The binder, a 69-residue minibinder, covered a surface built from strands and their neighbouring loops on a DUF4145 domain-containing protein from an unclassified Mesorhizobium. All structures, and all judgements of whether binding rose, fell or held, came from computation rather than measurement.

Target sequence: MATLPGTQTTQITSGLRDAPVEGDYTPKFRKTKFKCPRCPVIAAQTWTVPYKKEHKQFNQKLVALDEQISDLGISQCVACGGRSLWFEGTLVYPSQSGDHPIPQDLPPQLQKDFEEAAAVAAASPRAAAALLRMCIEGLCKFAAQKDNFNDAVYELEKQGVPTQITVAMDVVRMTGNEALHASRLYGTDDATTVSILFRLANSIVQWAITDKKQLEGLVAEIGSERFAKNAAARQRNAEKAARAGS

Starting binder: MKKKEVSVKSDLKKLPKSLLLRIIASGYKGELGSEEEAKKIVKKIFSKSSKENVIDFIEKNFGFKEVKQ

Backbone model:
Amino acid sequence: MATLPGTQTTQITSGLRDAPVEGDYTPKFRKTKFKCPRCPVIAAQTWTVPYKKEHKQFNQKLVALDEQISDLGISQCVACGGRSLWFEGTLVYPSQSGDHPIPQDLPPQLQKDFEEAAAVAAASPRAAAALLRMCIEGLCKFAAQKDNFNDAVYELEKQGVPTQITVAMDVVRMTGNEALHASRLYGTDDATTVSILFRLANSIVQWAITDKKQLEGLVAEIGSERFAKNAAARQRNAEKAARAGS
Amino acid sequence: MKKKEVSVKSDLKKLPKSLLLRIIASGYKGELGSEEEAKKIVKKIFSKSSKENVIDFIEKNFGFKEVKQ
Repeated sequence: MATLPGTQTTQITSGLRDAPVEGDYTPKFRKTKFKCPRCPVIAAQTWTVPYKKEHKQFNQKLVALDEQISDLGISQCVACGGRSLWFEGTLVYPSQSGDHPIPQDLPPQLQKDFEEAAAVAAASPRAAAALLRMCIEGLCKFAAQKDNFNDAVYELEKQGVPTQITVAMDVVRMTGNEALHASRLYGTDDATTVSILFRLANSIVQWAITDKKQLEGLVAEIGSERFAKNAAARQRNAEKAARAGS
Repeated sequence: MKKKEVSVKSDLKKLPKSLLLRIIASGYKGELGSEEEAKKIVKKIFSKSSKENVIDFIEKNFGFKEVKQ
């Protein structure tokens, strides 16, 4: 009886029919239809896969090559024509939507750089990294109220910024072995660097702005409740006084 | 074969050099003993190569063909 498997299989099948499941159209390696990583459409995907050619000059030595390289492929959406790249069974270009959500509390003047960085991250990690360094520098200056980035970082350290954030800032600052200029393009900036910079920006916003706003909001909520109670009491007293005066 | 071959240079330019080297290492792991040995050898060979030279190597030594659906 299939129905321990049939029960689970039926639930799996029923789950697909009973729930609006993104998973049926989640991008996956070698699937022929899924939500395109390049456009908003669920569409058929054609696949291009590598094979090795014969060649004489790898490492100056004759190499007989196997025909296929597993786990590498290019999908192409039939709706938009856009191509996506996959390695080791995972999507490696473009960066998936939502990998780098814009922090809700990111100051408006920094959102343009953050959005542009997210938009180009897969196409040009160097450009994304430059934009993110500009965003991070501005964010630190804003949070610390300093005009100089090093002064801003020092001030945030005095305010108790978590060590993990400080260590990540040091790693980012030491990339390239120079004082990094926020607007410069660095050849060593890659997708890993971009991922770190996105996480760093989000962590700074969370610690320096979001957490502080939440605490201030709680304090304001408590004060507002007391103010409302006091205002109600004052209103009642004023009404009593008006009647007694009448 | 040639009718189905796909040019991928513009696609490869979108990947960082480090990932391009892993792709090469994956393609040669059988010839070079293991994935870890291939990674070491490929990193050594291409350590001073430009990203464009790595892409040129991939295009010269790998082909890309459409898979029948």

In the starting model, the binder's strand and flanking residues paired through their backbone with target W47, V49, Y51 and K53. Its N-terminal loop and first two helices covered target L72, I74, L85 and F87, with charged R83, E88 and K52 alongside. Each trial mutated the parent, the best binder up to that point.

## Trial 1: S26M and F62Q

The S26M/F62Q variant lost much of its predicted affinity. In helix 2, M26 kept serine's contact with target F87 and added target D71. In the strand, F62 had packed against target K52 and I69, whereas polar Q62 only grazed the surface. Lost aromatic packing was a plausible cause, though neither mutation was tested alone.

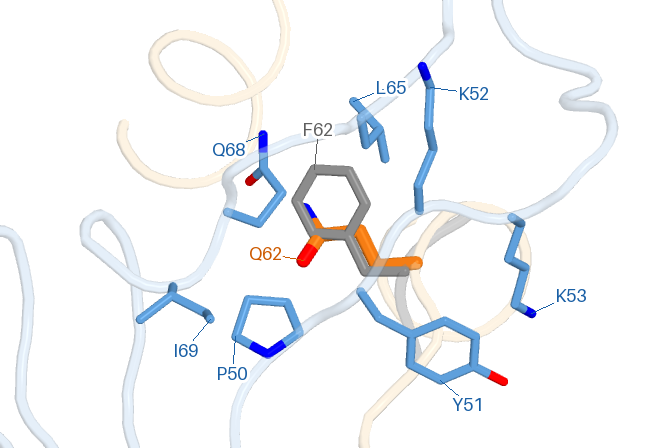
F62Q near target P50, Y51, K52, K53 and I69, with the old side chain gray, the new one orange and target residues blue. Here and below, any dashes link polar atoms that lie close in one sampled model; some don't hold up in repeat predictions, and the text doesn't count them.

## Trial 2: V8A and E66K

For V8A/E66K, predicted affinity was far lower than the parent's. Loop residue V8 had rested on target I74, which the shorter alanine hardly reached. Strand position 66 skimmed target W47 and T48 with either charge, so the lost hydrophobic contact was the more visible explanation.

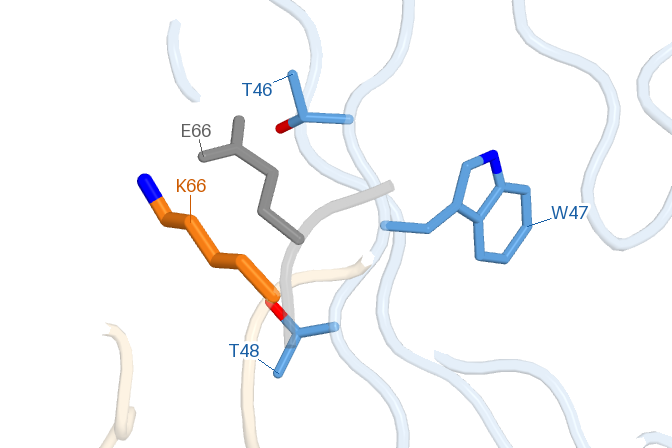
E66K beside target T46, W47 and T48.

## Trial 3: S7Y and K60E

The binder was changed by S7Y and K60E, and modelled binding was impaired. Loop position 7 kept its backbone hydrogen bond to target R83, and position 60 in helix 4 stayed at the fringe of target K53. The contacts did not explain the loss.

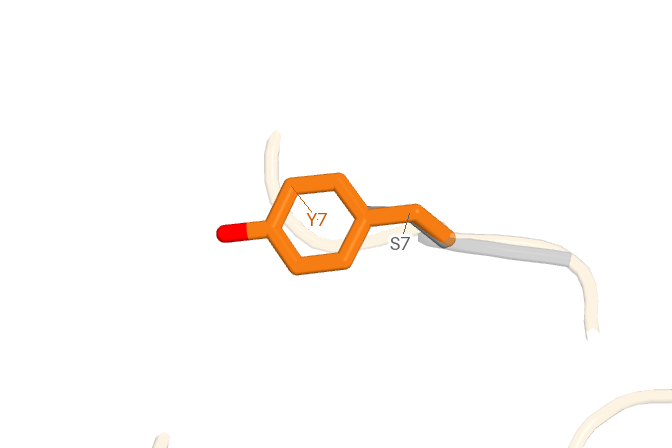
S7Y, with no target residue close enough to draw.

## Trial 4: S26A and F64M

With S26A and F64M, predicted binding worsened greatly. S26 had touched target F87, and the strand's F64 had packed on target P50. The variant could not be placed reliably, so its contacts were unknown. Flexible methionine may have been a poor substitute for a flat ring against proline.

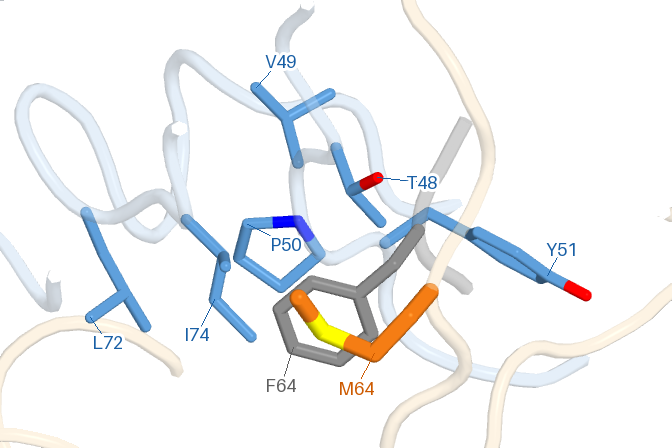
F64M among target T48, P50, L72 and I74.

## Trial 5: D11Q and E31V

After D11Q and E31V, computed binding moved sharply downward. D11 in helix 1 had formed a salt bridge with target R83 while packing on target I74 and L85. E31 in helix 2 had bridged to target K52. No dependable pose emerged, perhaps because both basic target residues lost their acidic partners.

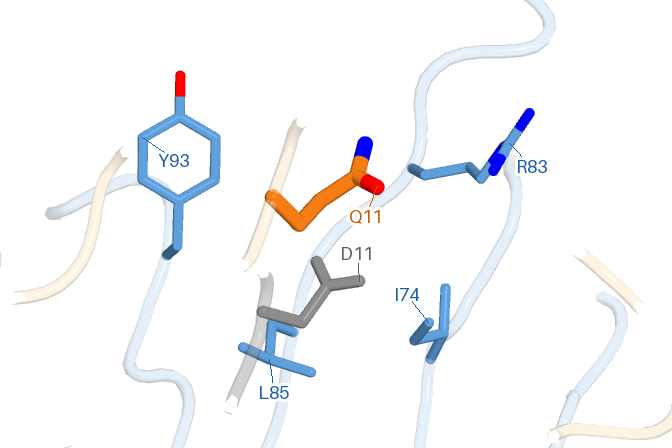
D11Q near target I74, R83, L85 and Y93.

## Trial 6: D11E and Q69L

Under D11E and Q69L, predicted binding was far worse. E11 kept the salt bridge to target R83 but no longer packed on target I74. The C-terminal L69 gained packing on target R30, T32 and W47, where glutamine had made only glancing contact. Aspartate's shorter reach may have mattered as well as its charge.

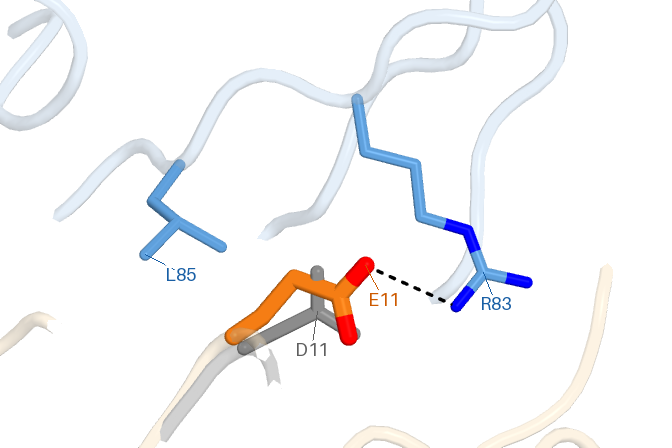
D11E beside target R83 and L85.

## Trial 7: V6S and S18R

The V6S/S18R variant suffered a large loss of predicted affinity. V6 had packed on target T48, but serine made no lasting contact, nor did either residue at position 18 in helix 2. Binder E5 and S7 also lost their hydrogen bonds to target Y51 and R83, suggesting that the N-terminal loop had loosened.

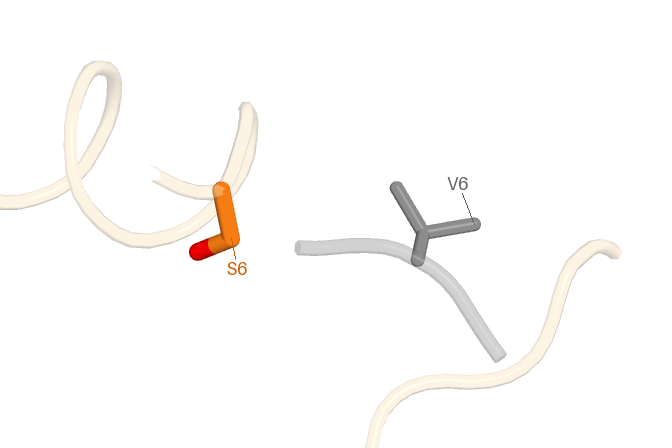
V6S, with no target residue within drawing range.

## Trial 8: Y28W and F62Q

For Y28W/F62Q, modelled affinity was lower than the parent's. W28 in helix 2 lost tyrosine's light touch on target K52, and Q62 again failed to pack as phenylalanine had. The binder shifted, and its G27 and N61 lost backbone hydrogen bonds to target K52 and K53. This reinforced the suspicion that position 62 needed a ring.

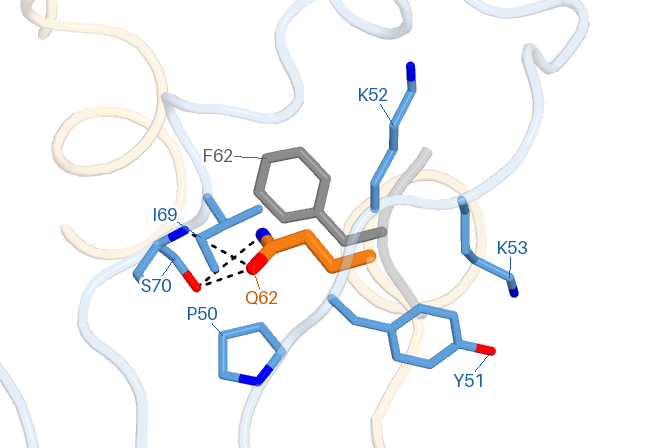
F62Q near target P50, Y51, K52, K53, I69 and S70.

## Trial 9: R22Y and K65E

The mutations R22Y and K65E severely impaired predicted binding. In helix 2, Y22 still packed on target F87 but lacked arginine's salt bridge to target E88. In the strand, E65 kept the backbone bond to target V49 and the packing on target Y51. Both mutations removed positive charge, which may have been unfavourable near the target's acidic residues.

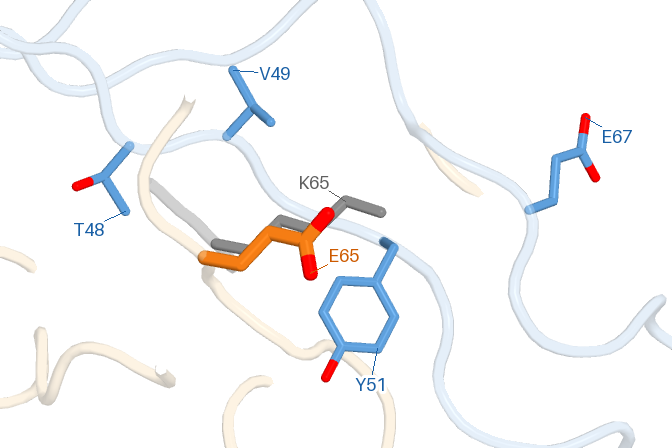
K65E near target T48, V49, Y51 and E67.

## Trial 10: E5N and R22L

With E5N and R22L, computed binding worsened drastically. The mutations replaced a loop glutamate that had hydrogen-bonded to target Y51 and the arginine lying between target F87 and E88. No trustworthy pose was found. Leucine could not have paired with the target's glutamate, which may have contributed.

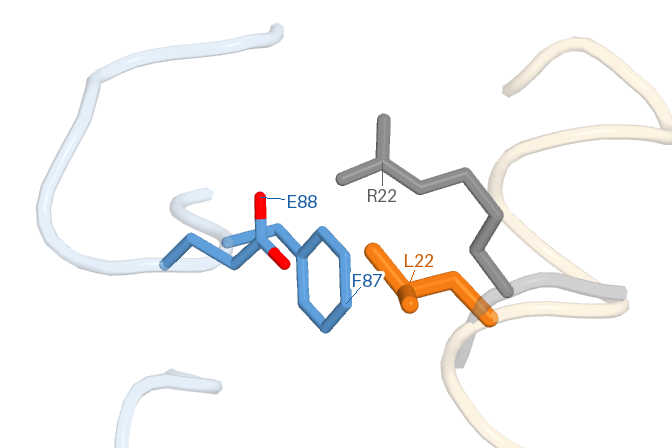
R22L, laid onto the parent's pose, beside target F87 and E88.

## Trial 11: G27R and I45T

After G27R and I45T, predicted binding stayed about level. R27 in helix 2 packed on target I69 but lost glycine's backbone hydrogen bond to target K52. Position 45 in helix 3 stayed clear of the target. Elsewhere, binder K60 gained a backbone bond to target K53 while binder S7 lost its bond to target R83. Gains and losses may have cancelled, and the parent was kept.

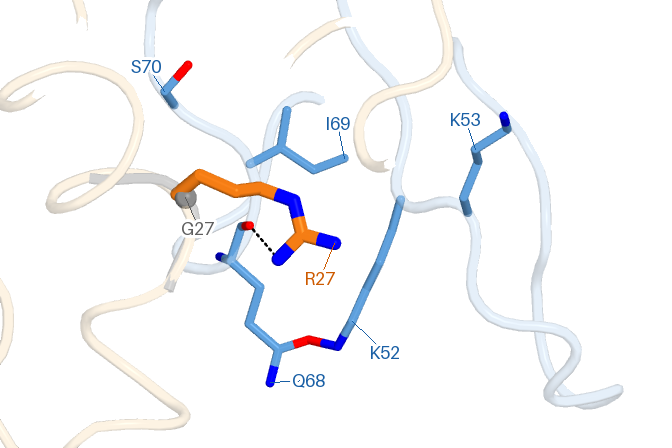
G27R near target K52, K53, Q68, I69 and S70.

## Trial 12: R22H and E31W

Under R22H and E31W, modelled binding was much worse. These helix 2 positions had formed salt bridges with target E88 and K52, respectively, and the variant had no reliable placement. Mostly neutral histidine and bulky tryptophan probably could not replace the charged pairs.

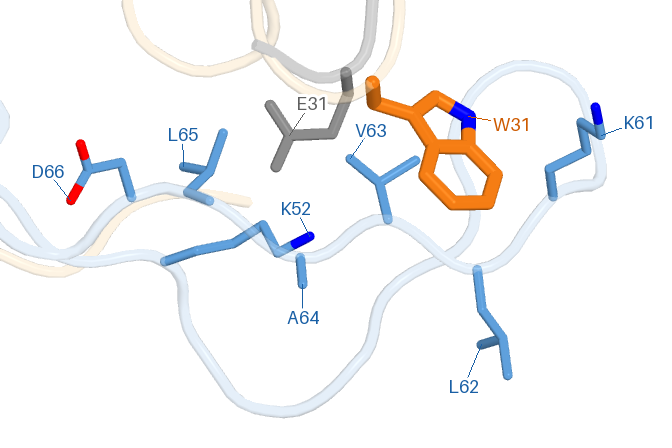
E31W near target K52 and the stretch from K61 to D66.

## Trial 13: E5A and L19M

The E5A/L19M variant lost predicted affinity. Alanine could not make glutamate's hydrogen bond to target Y51, while M19 in helix 2 packed on target F87 and V92 as leucine had. Either the missing bond or a poorer fit of methionine could have been responsible.

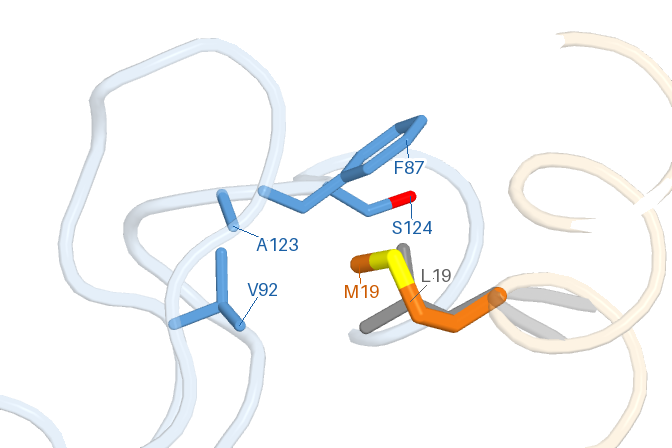
L19M near target F87, V92, A123 and S124.

## Trial 14: V8K and D11N

For V8K/D11N, computed affinity fell far below the parent's. K8 lost valine's contact with target I74. Neutral N11 only brushed target R83, giving up both the salt bridge and the packing on target I74 and L85. New contacts, including a salt bridge from binder K29 to target D71, apparently did not compensate.

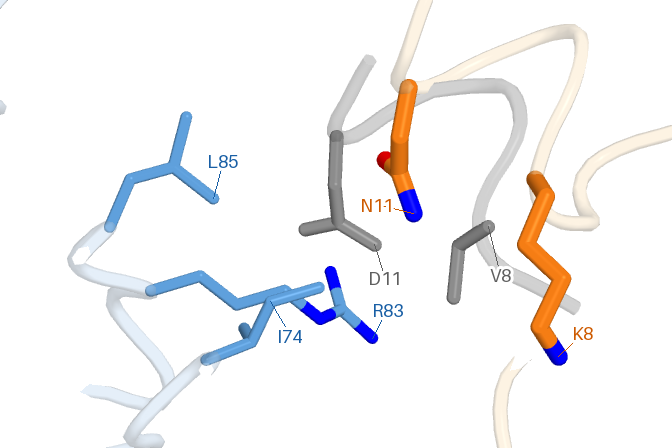
V8K and D11N near target I74, R83 and L85.

## Trial 15: F62W and K65I

The binder was changed by F62W and K65I, and predicted binding was enhanced. W62 packed on target P50 and S70, where phenylalanine had contacted target K52 and I69. I65 kept the backbone bond to target V49 and the packing on target Y51. A larger ring and a β-branched, strand-favouring residue plausibly suited this paired strand, although their contributions were not separated. The variant became the parent.

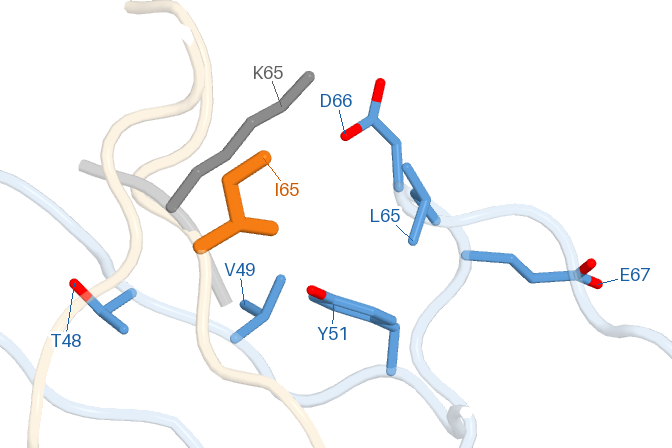
K65I near target T48, V49, Y51 and E67.

## Trial 16: L15A and V67K

With L15A and V67K, modelled binding worsened steeply. Both lay in loops, where L15 had packed on target L85, and V67 had packed on target V49 and bonded through its backbone to target W47. The variant's position was uncertain, possibly because hydrophobic anchors were removed from both parts of the interface.

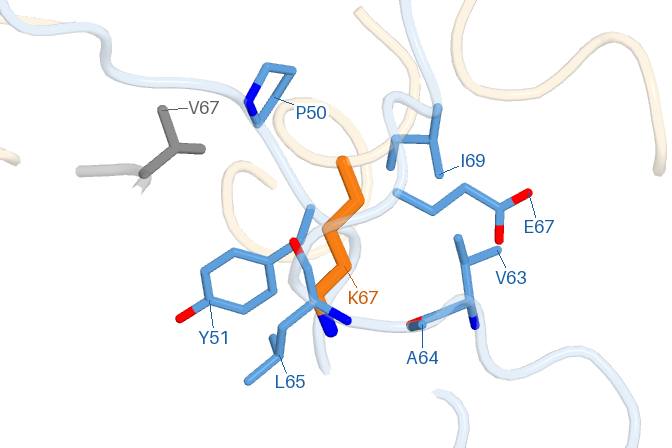
V67K, laid onto the parent's pose, with target P50, Y51, V63, A64 and L65.

## Trial 17: G27A and G63I

After G27A and G63I, predicted binding moved upward. A27 reached target I69, as arginine had, but also preserved the backbone bond to target K52. In the strand, I63 kept its backbone pairing with target Y51 and added packing on target Y51 and K53. Replacing the glycines probably filled space and steadied both helix and strand. Binder E5 lost its bond to target Y51, so that bond appeared dispensable here. This variant became the parent.

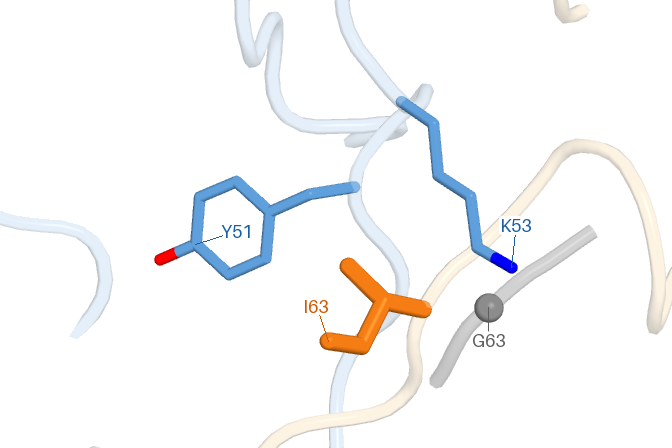
G63I beside target Y51 and K53.

## Trial 18: K14F and Y28F

Under K14F and Y28F, predicted binding was worse. Position 14 in helix 1 still packed on target Y93, and position 28 on target K52. The contacts offered no explanation, and the parent was retained.

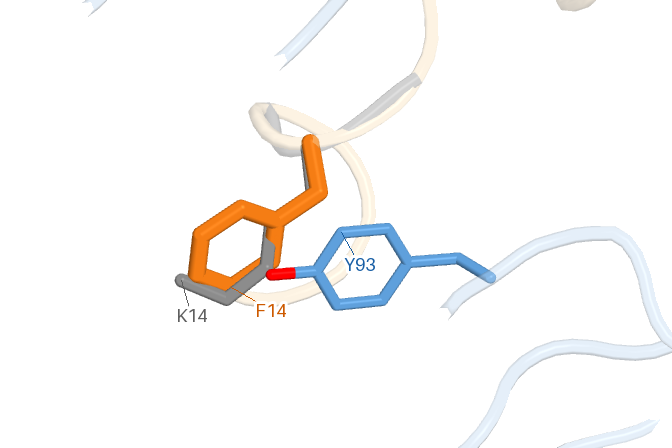
K14F beside target Y93.

## Final design and target preferences

The best design came from trial 17 and carried G27A, F62W, G63I and K65I. It had a confidently modelled interface and far better predicted binding than the starting binder.

Final binder: MKKKEVSVKSDLKKLPKSLLLRIIASAYKGELGSEEEAKKIVKKIFSKSSKENVIDFIEKNWIFIEVKQ

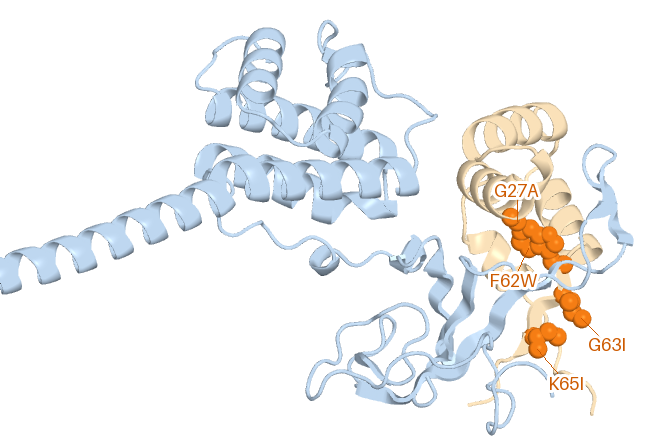
The final complex, with the target pale blue, the binder pale orange and side chains that differ from the start as orange spheres.

Because mutations came in pairs, preferences at individual positions remained inferences. The predictions favoured a binder strand paired along target W47 to K53, with aromatic residues at 62 and 64 and branched hydrophobic residues at 63, 65 and 67. Alanine at 27 suited the space beside target I69.

They also favoured keeping binder V6, V8, L15 and L19 against target T48, I74, L85 and F87, respectively. Binder I23 covered target L72 and F87 but was never varied. Aspartate at 11 and glutamate at 31 complemented target R83 and K52. Arginine was preferred at 22, although the final model kept only its packing on target F87, without the salt bridge.

The changes to avoid, on these predictions, were shrinking the hydrophobic anchors or making them polar, placing glutamine at 62, neutralising 11, 22 or 31, and lengthening the aspartate at 11.